The target was YokF, an SPBc2 prophage-derived endonuclease from Alphaproteobacteria, or possibly one domain of it. Its binding site comprised a strand near the N-terminus, one face of a helix, and the loop and strand following that helix. The binder was a 121-residue nanobody, numbered sequentially along its chain rather than by an antibody scheme. All structures and outcomes were computed, and none was measured in an assay.

Target sequence: MTSHIVVAVYLCAATCQPQQLRVWDGDSFLIGMKHGSERVRVLGLDTAEIDGKCSYEIQMAKKAKRRLAELANGQRIQILRNGKDKYGRTLARVLVNGNDVSQILINEGLARPWHGHREPWC

Starting nanobody: QVQLQESGGGLVQAGGSLRLSCAASGRTFNINAMGWYRQAPGKERELVATIMTPGDTKYADSVRGRFTIARDNAKNTVYLQMNSLNPEDTAVYYCNAQALDLELESLVDYWGQGTQVTVSS

In silico complex, binder last:
Amino acid sequence: MTSHIVVAVYLCAATCQPQQLRVWDGDSFLIGMKHGSERVRVLGLDTAEIDGKCSYEIQMAKKAKRRLAELANGQRIQILRNGKDKYGRTLARVLVNGNDVSQILINEGLARPWHGHREPWC
Amino acid sequence: QVQLQESGGGLVQAGGSLRLSCAASGRTFNINAMGWYRQAPGKERELVATIMTPGDTKYADSVRGRFTIARDNAKNTVYLQMNSLNPEDTAVYYCNAQALDLELESLVDYWGQGTQVTVSS
């Protein structure tokens, strides 16, 4: 059963507004708690799937999900939107206090750079 | 687990000042906000002030301009400076911290034991 981690953030554009995010995995989250909330896919990274095919992939997915939640919780977040994917998710670069979250996760070994397609984790 | 310890309460005459302190200990790295609530006899607990990790603050209308909340991030301690106190400020003041709990996958509120503030006329 897949679950999400709820965090409290400040979403910043011209001003900053308090908001909750629902983190589903290491590269995606929902903005807000309401039905129909915007789904965001973080650009630039490939993370393991929560329901992956081997224990390594499942464990890496859990670590990346928790780390994204920790990085975002309590922080100023900027979402730099750049289109939508075929599933209707907003594609975006996500900055935590000005730092690109995808680069942080890649540097920590919790994600891989995105090269246009998903690579096996097992 | 986060533990909260308040101090600084007491008896003060109307027009006076008090400064409350609340120190957080335990798993403090996931705290996203700290603040103060108060409960007077026969009333519901109400928000007084909060301060979020980025430094943003929020105040109840009844204390705006008289109370100031501040946080010392290095000590995981928040302070409530209470000026121009009046008898309506008499209450038990509770420290609160909201933190991410990764085991529960949710935000959790932690509460101190409370400190009495009594303002005499």
């Amino acid at each position: 059963m897949t679950s999400h981690i709820v965090v409290a953030v400040y979403l910043c554009a011209a001003t900053c507004q308090p908001q909750q995010l629902r983190v589903w995995d290491g590269d995606s989250f929902l903005i807000g708690m309401k039905h129909g909330s915007e789904r965001v896919r973080v650009l630039g990274l490939d993370t393991a799937e929560i329901d992956g095919k081997c224990s390594y992939e499942i464990q890496m997915a859990k670590k990346a999900k928790r780390r994204l939640a920790e990085l975002a919780n309590g922080q100023r977040i900027q979402i730099l939107r750049n289109g939508k994917d075929k599933y209707g998710r907003t594609l975006a670069r996500v900055l935590v206090n000005g730092n690109d979250v995808s680069q942080i996760l890649i540097n920590e070994g919790l994600a891989r750079p995105w090269h246009g397609h998903r690579e096996p984790w097992c | 687990q986060v533990q909260l310890q308040e101090s600084g309460g007491g008896l003060v005459q109307a027009g006076g000042s008090l400064r409350l302190s609340c120190a957080a200990s335990g798993r403090t790295f996931n705290i996203n906000a700290m603040g103060w609530y108060r409960q007077a006899p026969g009333k519901e607990r109400e928000l007084v002030a909060t301060i979020m990790t980025p430094g943003d603050t929020k105040y109840a209308d009844s204390v705006r301009g008289r109370f100031t909340i501040a946080r010392d991030n290095a000590k995981n301690t928040v302070y409530l400076q209470m000026n121009s106190l009046n008898p309506e400020d008499t209450a038990v003041y509770y420290c609160n911290a909201q933190a991410l709990d990764l085991e529960l996958e949710s935000l959790v509120d932690y509460w101190g034991q409370g400190t009495q503030v009594t303002v005499s006329s």

The first variant carried histidine in place of Leu100 and glutamine in place of Leu102, both in the nanobody's CDR3. Leu100 had packed against target Val7, Ala69 and Asn73, and Leu102 against target Arg66 and Glu70. The calculation strongly disfavored the pair and gave no reliable complex. Polar side chains probably replaced the leucines' nonpolar packing poorly, and the starting design remained the parent sequence.

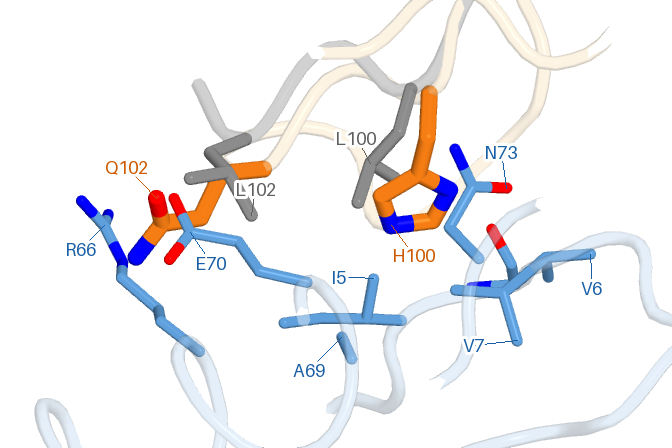
Histidine 100 and glutamine 102, overlaid on the parent pose near target Val7, Arg66, Glu70 and Asn73, with old side chains gray, new ones orange and target residues blue. Each close-up shows one of several predicted models, with close polar atoms joined by dashes; only those that persist from model to model count as bonds in the text.

Next came phenylalanine in place of Met52, which lay against target Tyr10 from CDR2, and glycine in place of Ser106, which grazed target Val6 from CDR3. Predicted binding was improved. Phe52 still met Tyr10, and Gly106 brushed Ile5 and Val6. Pairing two aromatic rings may have helped, although the changes were not separated. This variant became the parent sequence.

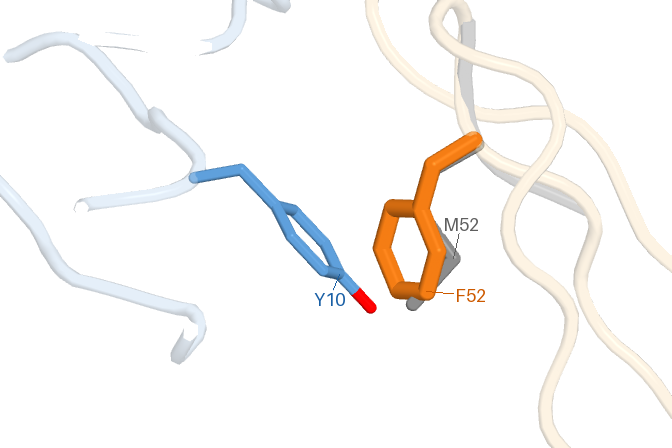
Phenylalanine in place of Met52, beside target Tyr10.

Threonine in place of Asn32, a CDR1 hydrogen-bond partner of target Asn73, was combined with aspartate in place of Glu103, which formed a salt bridge with target Arg66. The result was a predicted loss. Thr32 packed on Ala8, Asn73 and Gly74 without the hydrogen bond, a possible cost. Asp103 kept the bridge, and binder Leu102 gained packing on Ile5 and a backbone hydrogen bond to Arg66.

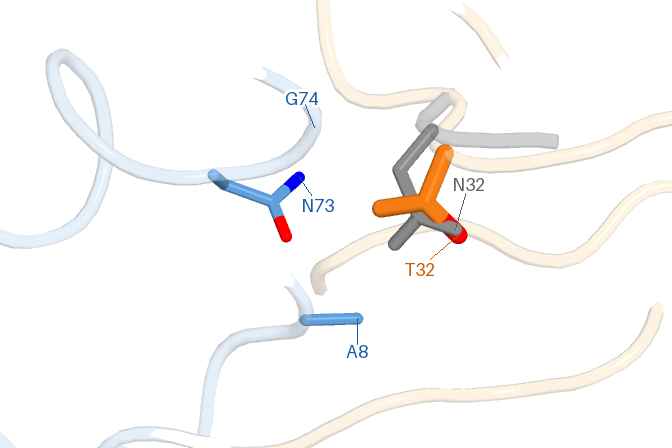
Threonine in place of Asn32, with target Ala8, Asn73 and Gly74.

Another variant had leucine in place of Phe52, aspartate in place of Leu100, lysine in place of Leu102 and tyrosine in place of Leu107. Phe52 had rested on target Tyr10, Leu100 and Leu102 mainly on the helix, and Leu107 on the strand from Val6 to Ala8. Predicted binding was greatly reduced, and no dependable pose emerged. Burying charge at 100 would be costly, as might placing lysine beside target Arg66.

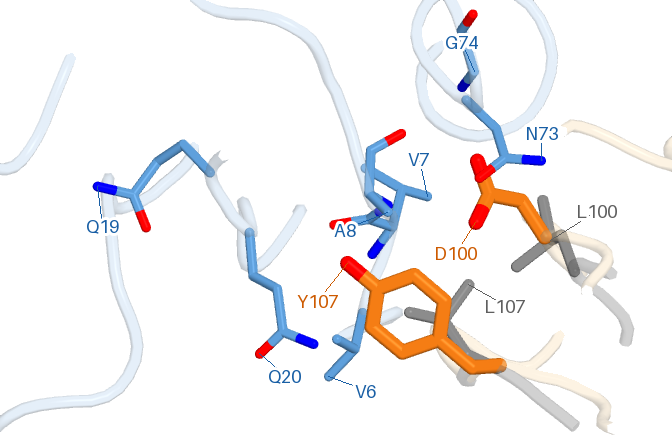
Tyrosine 107 and aspartate 100, overlaid on the parent pose near target Val6, Val7, Ala8 and Asn73.

Serine in place of Thr53, aspartate in place of Pro54 and alanine in place of Asp56 were tested with glycine in place of Leu102. Thr53 had skimmed target Gly74 and Gln75, Pro54 and Asp56 had engaged Arg76 by packing and a salt bridge respectively, and Leu102 had covered Arg66 and Glu70. The set was computed to be highly unfavorable, with the binder's placement uncertain. Stripping contacts from two loops at once may have left too little support.

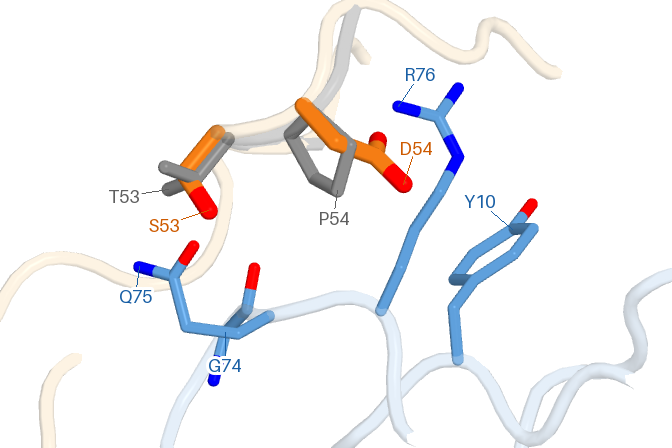
Aspartate 54 and serine 53, overlaid on the parent pose near target Tyr10, Gly74, Gln75 and Arg76.

Phenylalanine was introduced in place of both Leu100 and Glu105. Leu100 had sat against target Val7, Ala69, Glu70 and Asn73. Glu105 had hydrogen-bonded to Ser3, packed on Ile5, paired backbones with Val6 and formed a salt bridge with Lys65. A large predicted loss followed, without a credible complex. Phenylalanine could not supply the glutamate's polar side-chain contacts and may have been too bulky at 100.

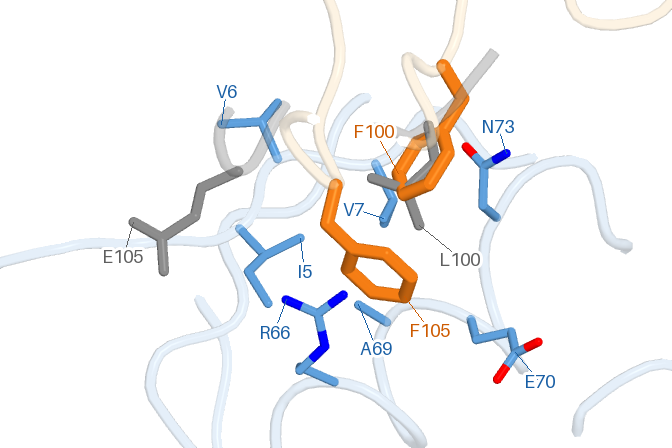
Phenylalanine in place of Leu100 and Glu105, with target Ile5, Val6, Val7, Ala69 and Asn73.

Leucine in place of Asn30, whose backbone hydrogen-bonded to target Asn73, accompanied histidine in place of Leu102, the residue covering target Arg66 and Glu70. This was predicted to impair binding. Leu30 kept the backbone bond, and His102 kept the packing while adding a hydrogen bond to Glu70. However, binder Glu103 lost its salt bridge with Arg66, which may have outweighed the new bond.

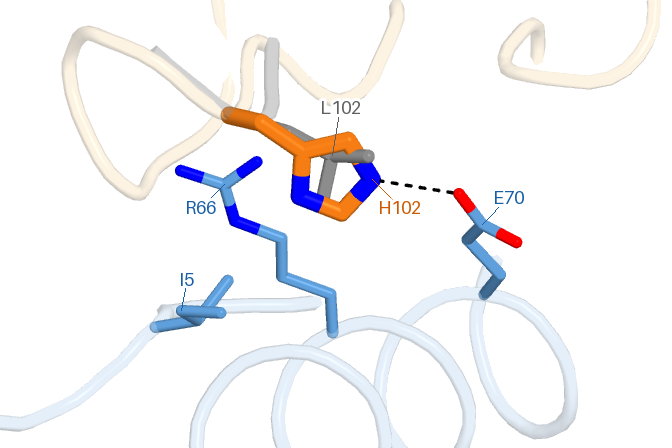
Histidine in place of Leu102, with target Ile5, Arg66 and Glu70.

The next variant combined glycine in place of Phe52, phenylalanine in place of Thr53, isoleucine in place of Pro54 and valine in place of Leu102. The old residues had met, in order, target Tyr10, Gly74 and Gln75 (lightly), Arg76, and Arg66 and Glu70. Predicted binding was essentially unchanged, and the parent sequence was kept. Gly52 hardly reached Tyr10, but Ile54 packed on it and on Arg76, and Phe53 made a backbone hydrogen bond to it. Binder Asp56 traded its salt bridge for another hydrogen bond to Tyr10, and Val102 preserved the helix contacts. The new contacts apparently offset those lost.

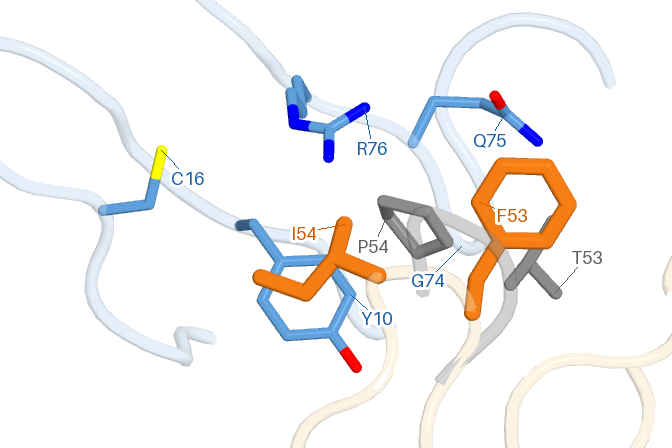
Isoleucine in place of Pro54 and phenylalanine in place of Thr53, with target Tyr10, Gly74, Gln75 and Arg76.

Alanine in place of Gly106, which brushed target Ile5 and Val6, was paired with isoleucine in place of Leu107, which packed on Val6, Val7 and Ala8. The calculation heavily disfavored this variant. Ala106 only grazed Val6, and Ile107 no longer packed on it. Binder Asn32 gained a hydrogen bond to the Ala8 backbone, but CDR2 lost packing on Tyr10 and Arg76, along with its salt bridge. These small CDR3 changes may have shifted the whole nanobody.

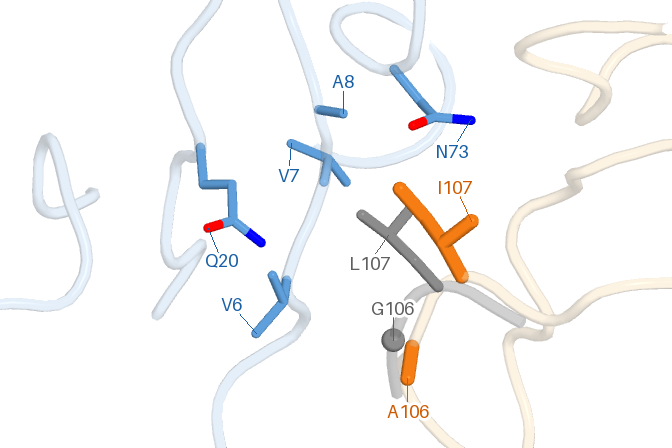
Isoleucine in place of Leu107 and alanine in place of Gly106, with target Val6, Val7 and Ala8.

Valine in place of Phe52 and tyrosine in place of Leu107 altered the residues lying on target Tyr10 and on Val6 to Ala8, respectively. Predicted binding was sharply reduced, and the pose was uncertain. Since even glycine had been tolerated at 52 in one combination, crowding of the strand by Tyr107 was the likelier cause.

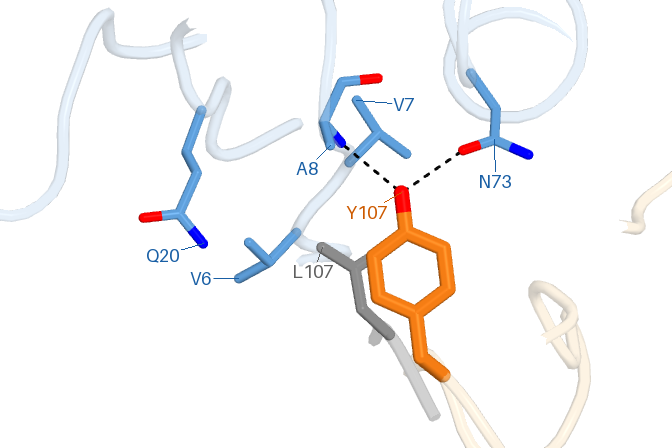
Tyrosine in place of Leu107, with target Val6, Val7, Ala8 and Gln20.

Phenylalanine in place of both Thr53 and Pro54 was joined by glutamate in place of Asp56 and valine in place of Leu102. The CDR2 residues had touched target Gly74, Gln75 and Arg76, and Leu102 had touched Arg66 and Glu70. The outcome was a large predicted loss. Phe53 skimmed Gly74, Phe54 packed on Gln75 and Arg76, and Glu56 lay on Tyr10 without a salt bridge. Val102 held its contacts, and binder Asn32 gained a hydrogen bond to the Gly74 backbone. Three consecutive phenylalanines may have overfilled CDR2, though the contacts did not establish this.

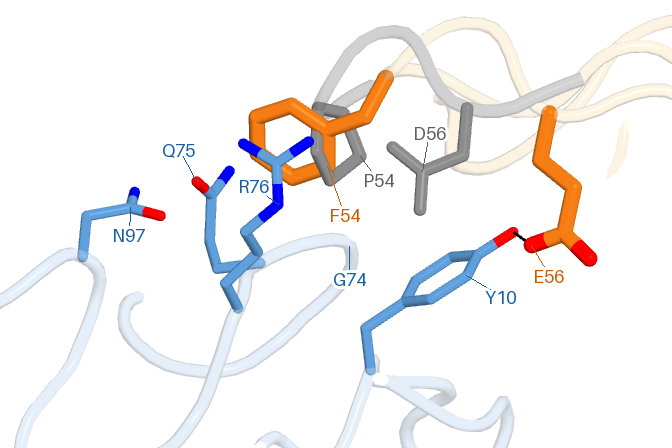
Phenylalanine in place of Pro54 and glutamate in place of Asp56, with target Tyr10, Gln75 and Arg76.

Histidine in place of Leu100, which lay between target Val7 and the helix, was next combined with glutamine in place of Glu103, the partner of target Arg66. The pair was computed to be very unfavorable and yielded no trustworthy complex. A polar ring probably suited the leucine's site poorly, and neutral glutamine could not form a salt bridge.

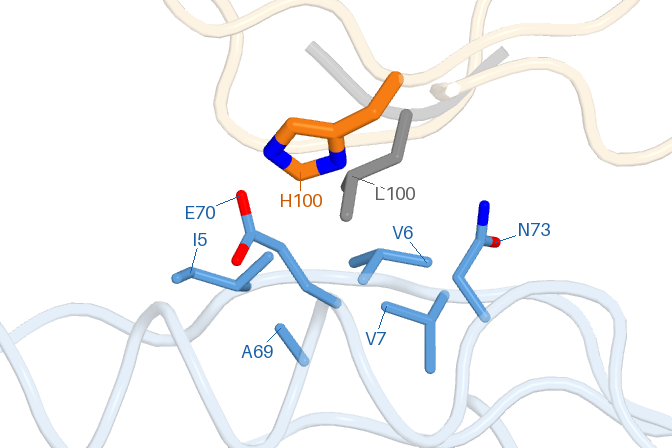
Histidine in place of Leu100, overlaid on the parent pose near target Val7, Ala69, Glu70 and Asn73.

Threonine in place of Asn32 was then tested with glycine in place of Pro54. Asn32 had hydrogen-bonded to target Asn73, and Pro54 had packed on Arg76. The result was a large predicted gain. Thr32 this time kept the hydrogen bond while packing on Ala8 and Asn73. Gly54 formed a backbone-to-backbone hydrogen bond with Gly74, and binder Phe52 extended its packing to Ala8, Val9 and Gly74. Glycine, being flexible and having the amide hydrogen that proline lacks, plausibly let CDR2 settle closer. Both changes entered the parent sequence.

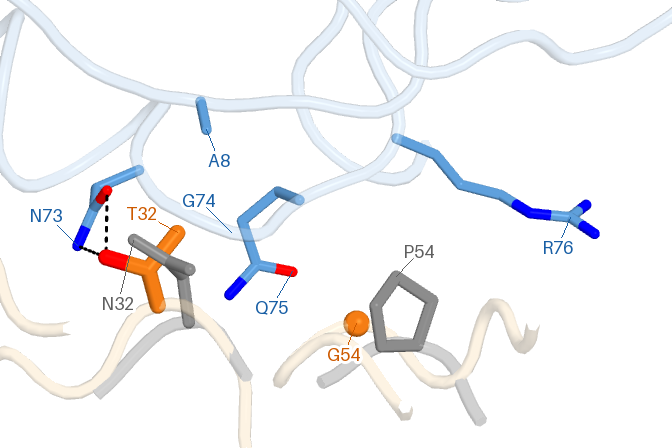
Threonine in place of Asn32 and glycine in place of Pro54, with target Ala8, Asn73, Gly74 and Arg76.

Alanine in place of Thr53, in light contact with target Gly74 and Gln75, was paired with aspartate in place of Glu103, which bridged to Arg66. Predicted binding was about the same, so neither change was adopted. Ala53 packed on Gly74 and hydrogen-bonded to it backbone to backbone, while Asp103 retained the bridge. The added contacts brought no evident benefit.

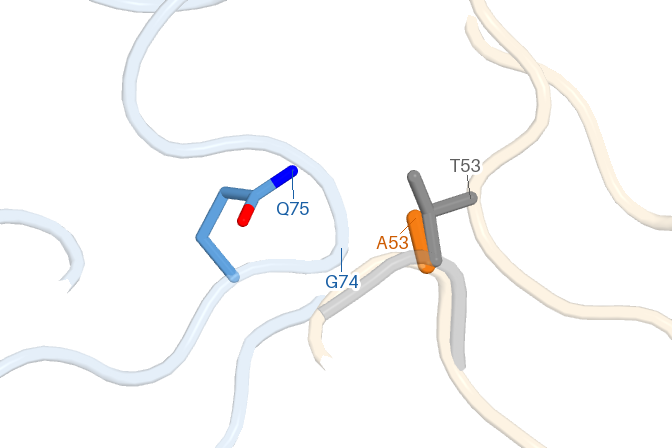
Alanine in place of Thr53, with target Gly74 and Gln75.

Leucine in place of Phe29, which had no persistent target contact, accompanied asparagine in place of Gly54, the backbone partner of target Gly74. This was predicted to impair binding greatly. Leu29 likewise made no lasting contact, while Asn54 gave up the backbone bond and packed on Tyr10. Binder Thr53 gained a hydrogen bond to the Gly74 backbone, but Thr32 lost its bond to Asn73 and Phe52 left Ala8 and Val9. A side chain at 54 seemed to prevent the close fit.

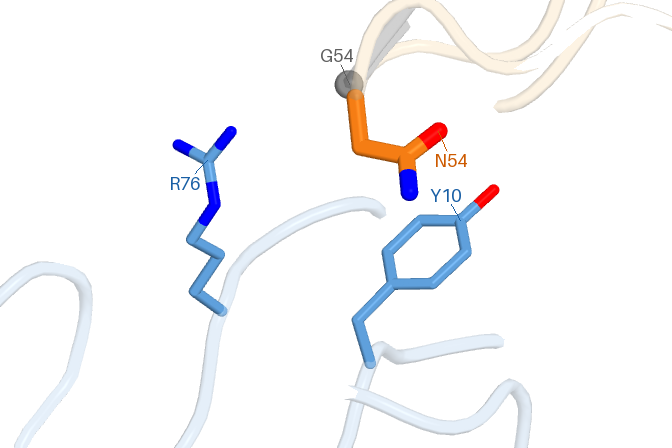
Asparagine in place of Gly54, near target Tyr10 and Arg76, with the parent binder overlaid on the new pose.

Asparagine in place of Thr32 was combined with phenylalanine in place of Asp56. Thr32 had engaged target Ala8 and Asn73, and Asp56 had packed on Tyr10 and bridged to Arg76. The variant was strongly disfavored by the calculation. Asn32 bonded to Asn73 but missed Ala8, and Phe56 packed on Tyr10, Cys16 and Arg76. Binder Phe52 lost Ala8, Val9 and Gly74, suggesting that either change or both had displaced CDR2.

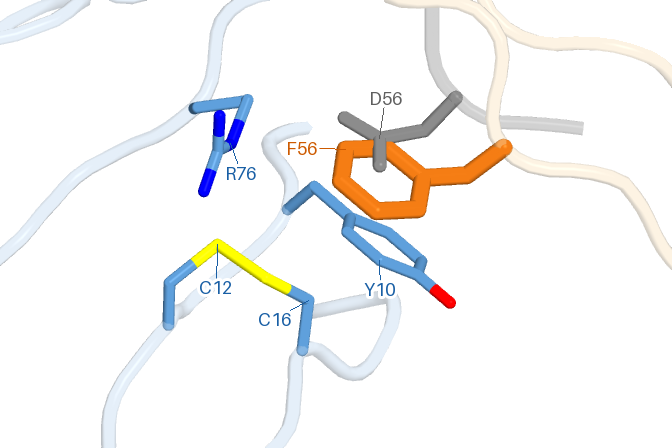
Phenylalanine in place of Asp56, with target Tyr10, Cys16 and Arg76.

Methionine in place of Asp56 and arginine in place of Leu102 altered contacts with target Tyr10 and Arg76, and with Arg66 and Glu70, respectively. Predicted binding was much reduced, and no pose could be assigned reliably. Arg102 may have been repelled by target Arg66, and methionine could not maintain the salt bridge.

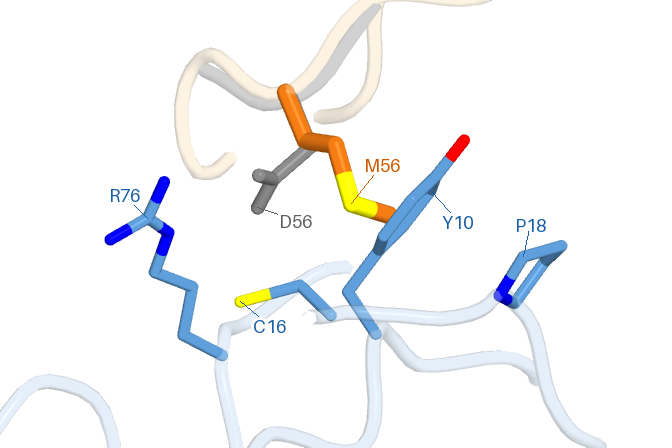
Methionine in place of Asp56, overlaid on the parent pose near target Tyr10, Cys16 and Arg76.

A further variant had alanine in place of Thr53, valine in place of Asp56, isoleucine in place of Ala99 and aspartate in place of Glu103. Thr53 had skimmed target Gly74 and Gln75, Asp56 had engaged Tyr10 and Arg76, Ala99 had lacked a stable contact, and Glu103 had bridged to Arg66. The combination was predicted to improve binding. Ala53 again bonded to Gly74, Val56 packed on Tyr10 and Arg76, Ile99 made no steady contact, and Asp103 kept the bridge. Binder Asn30 gained a hydrogen bond to Glu70 and Leu102 reached Ile5, while Leu100 lost Glu70. Because the changes at 53 and 103 had been neutral together, the gain probably involved Val56, Ile99 or both. All four were retained.

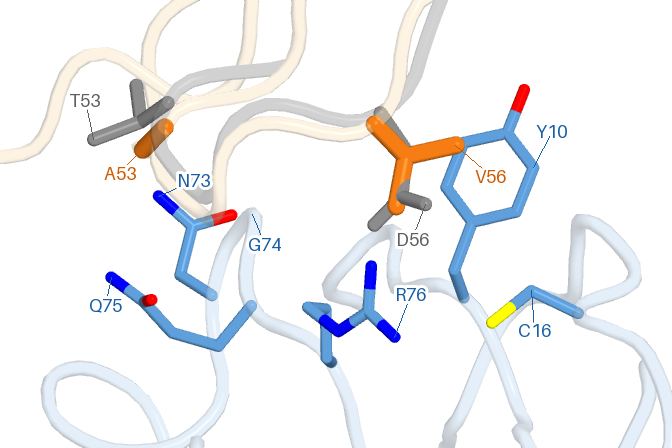
Valine in place of Asp56 and alanine in place of Thr53, with target Tyr10, Gly74, Gln75 and Arg76.

That variant was the best overall, with a confidently modelled interface and a large predicted gain over the start.

Final nanobody: QVQLQESGGGLVQAGGSLRLSCAASGRTFNITAMGWYRQAPGKERELVATIFAGGVTKYADSVRGRFTIARDNAKNTVYLQMNSLNPEDTAVYYCNAQILDLDLEGLVDYWGQGTQVTVSS

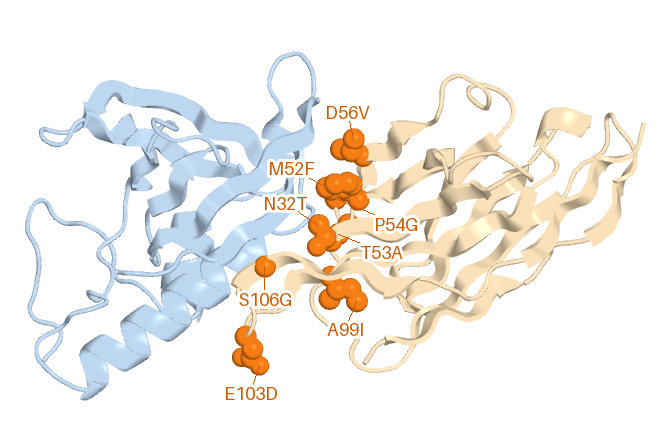
The final complex, with the target pale blue, the binder pale orange and side chains that differ from the start as orange spheres.

Against this target, the predictions favored leucines at binder positions 100, 102 and 107, covering the helix face and the strand from Ile5 to Ala8, although valine was tolerated at 102 in one combination. They also favored acidic residues at 103 and 105, facing target Arg66 and Lys65. In CDR1, Asn30 and Thr32 supplied hydrogen bonds to target Glu70 and Asn73. The preferred CDR2 laid Phe52 across target Ala8 to Tyr10, with small residues at 53 and especially 54 bringing the backbone against Gly74. A compact valine at 56 could stand in for the salt bridge to Arg76.

The calculations argued against polar or aromatic residues at binder position 100, positive charge at 102, replacing Leu107, large side chains at 56, and giving Gly54 a side chain once CDR2 lay close to the target. Every variant carried several changes, so these preferences remained inferences from combinations.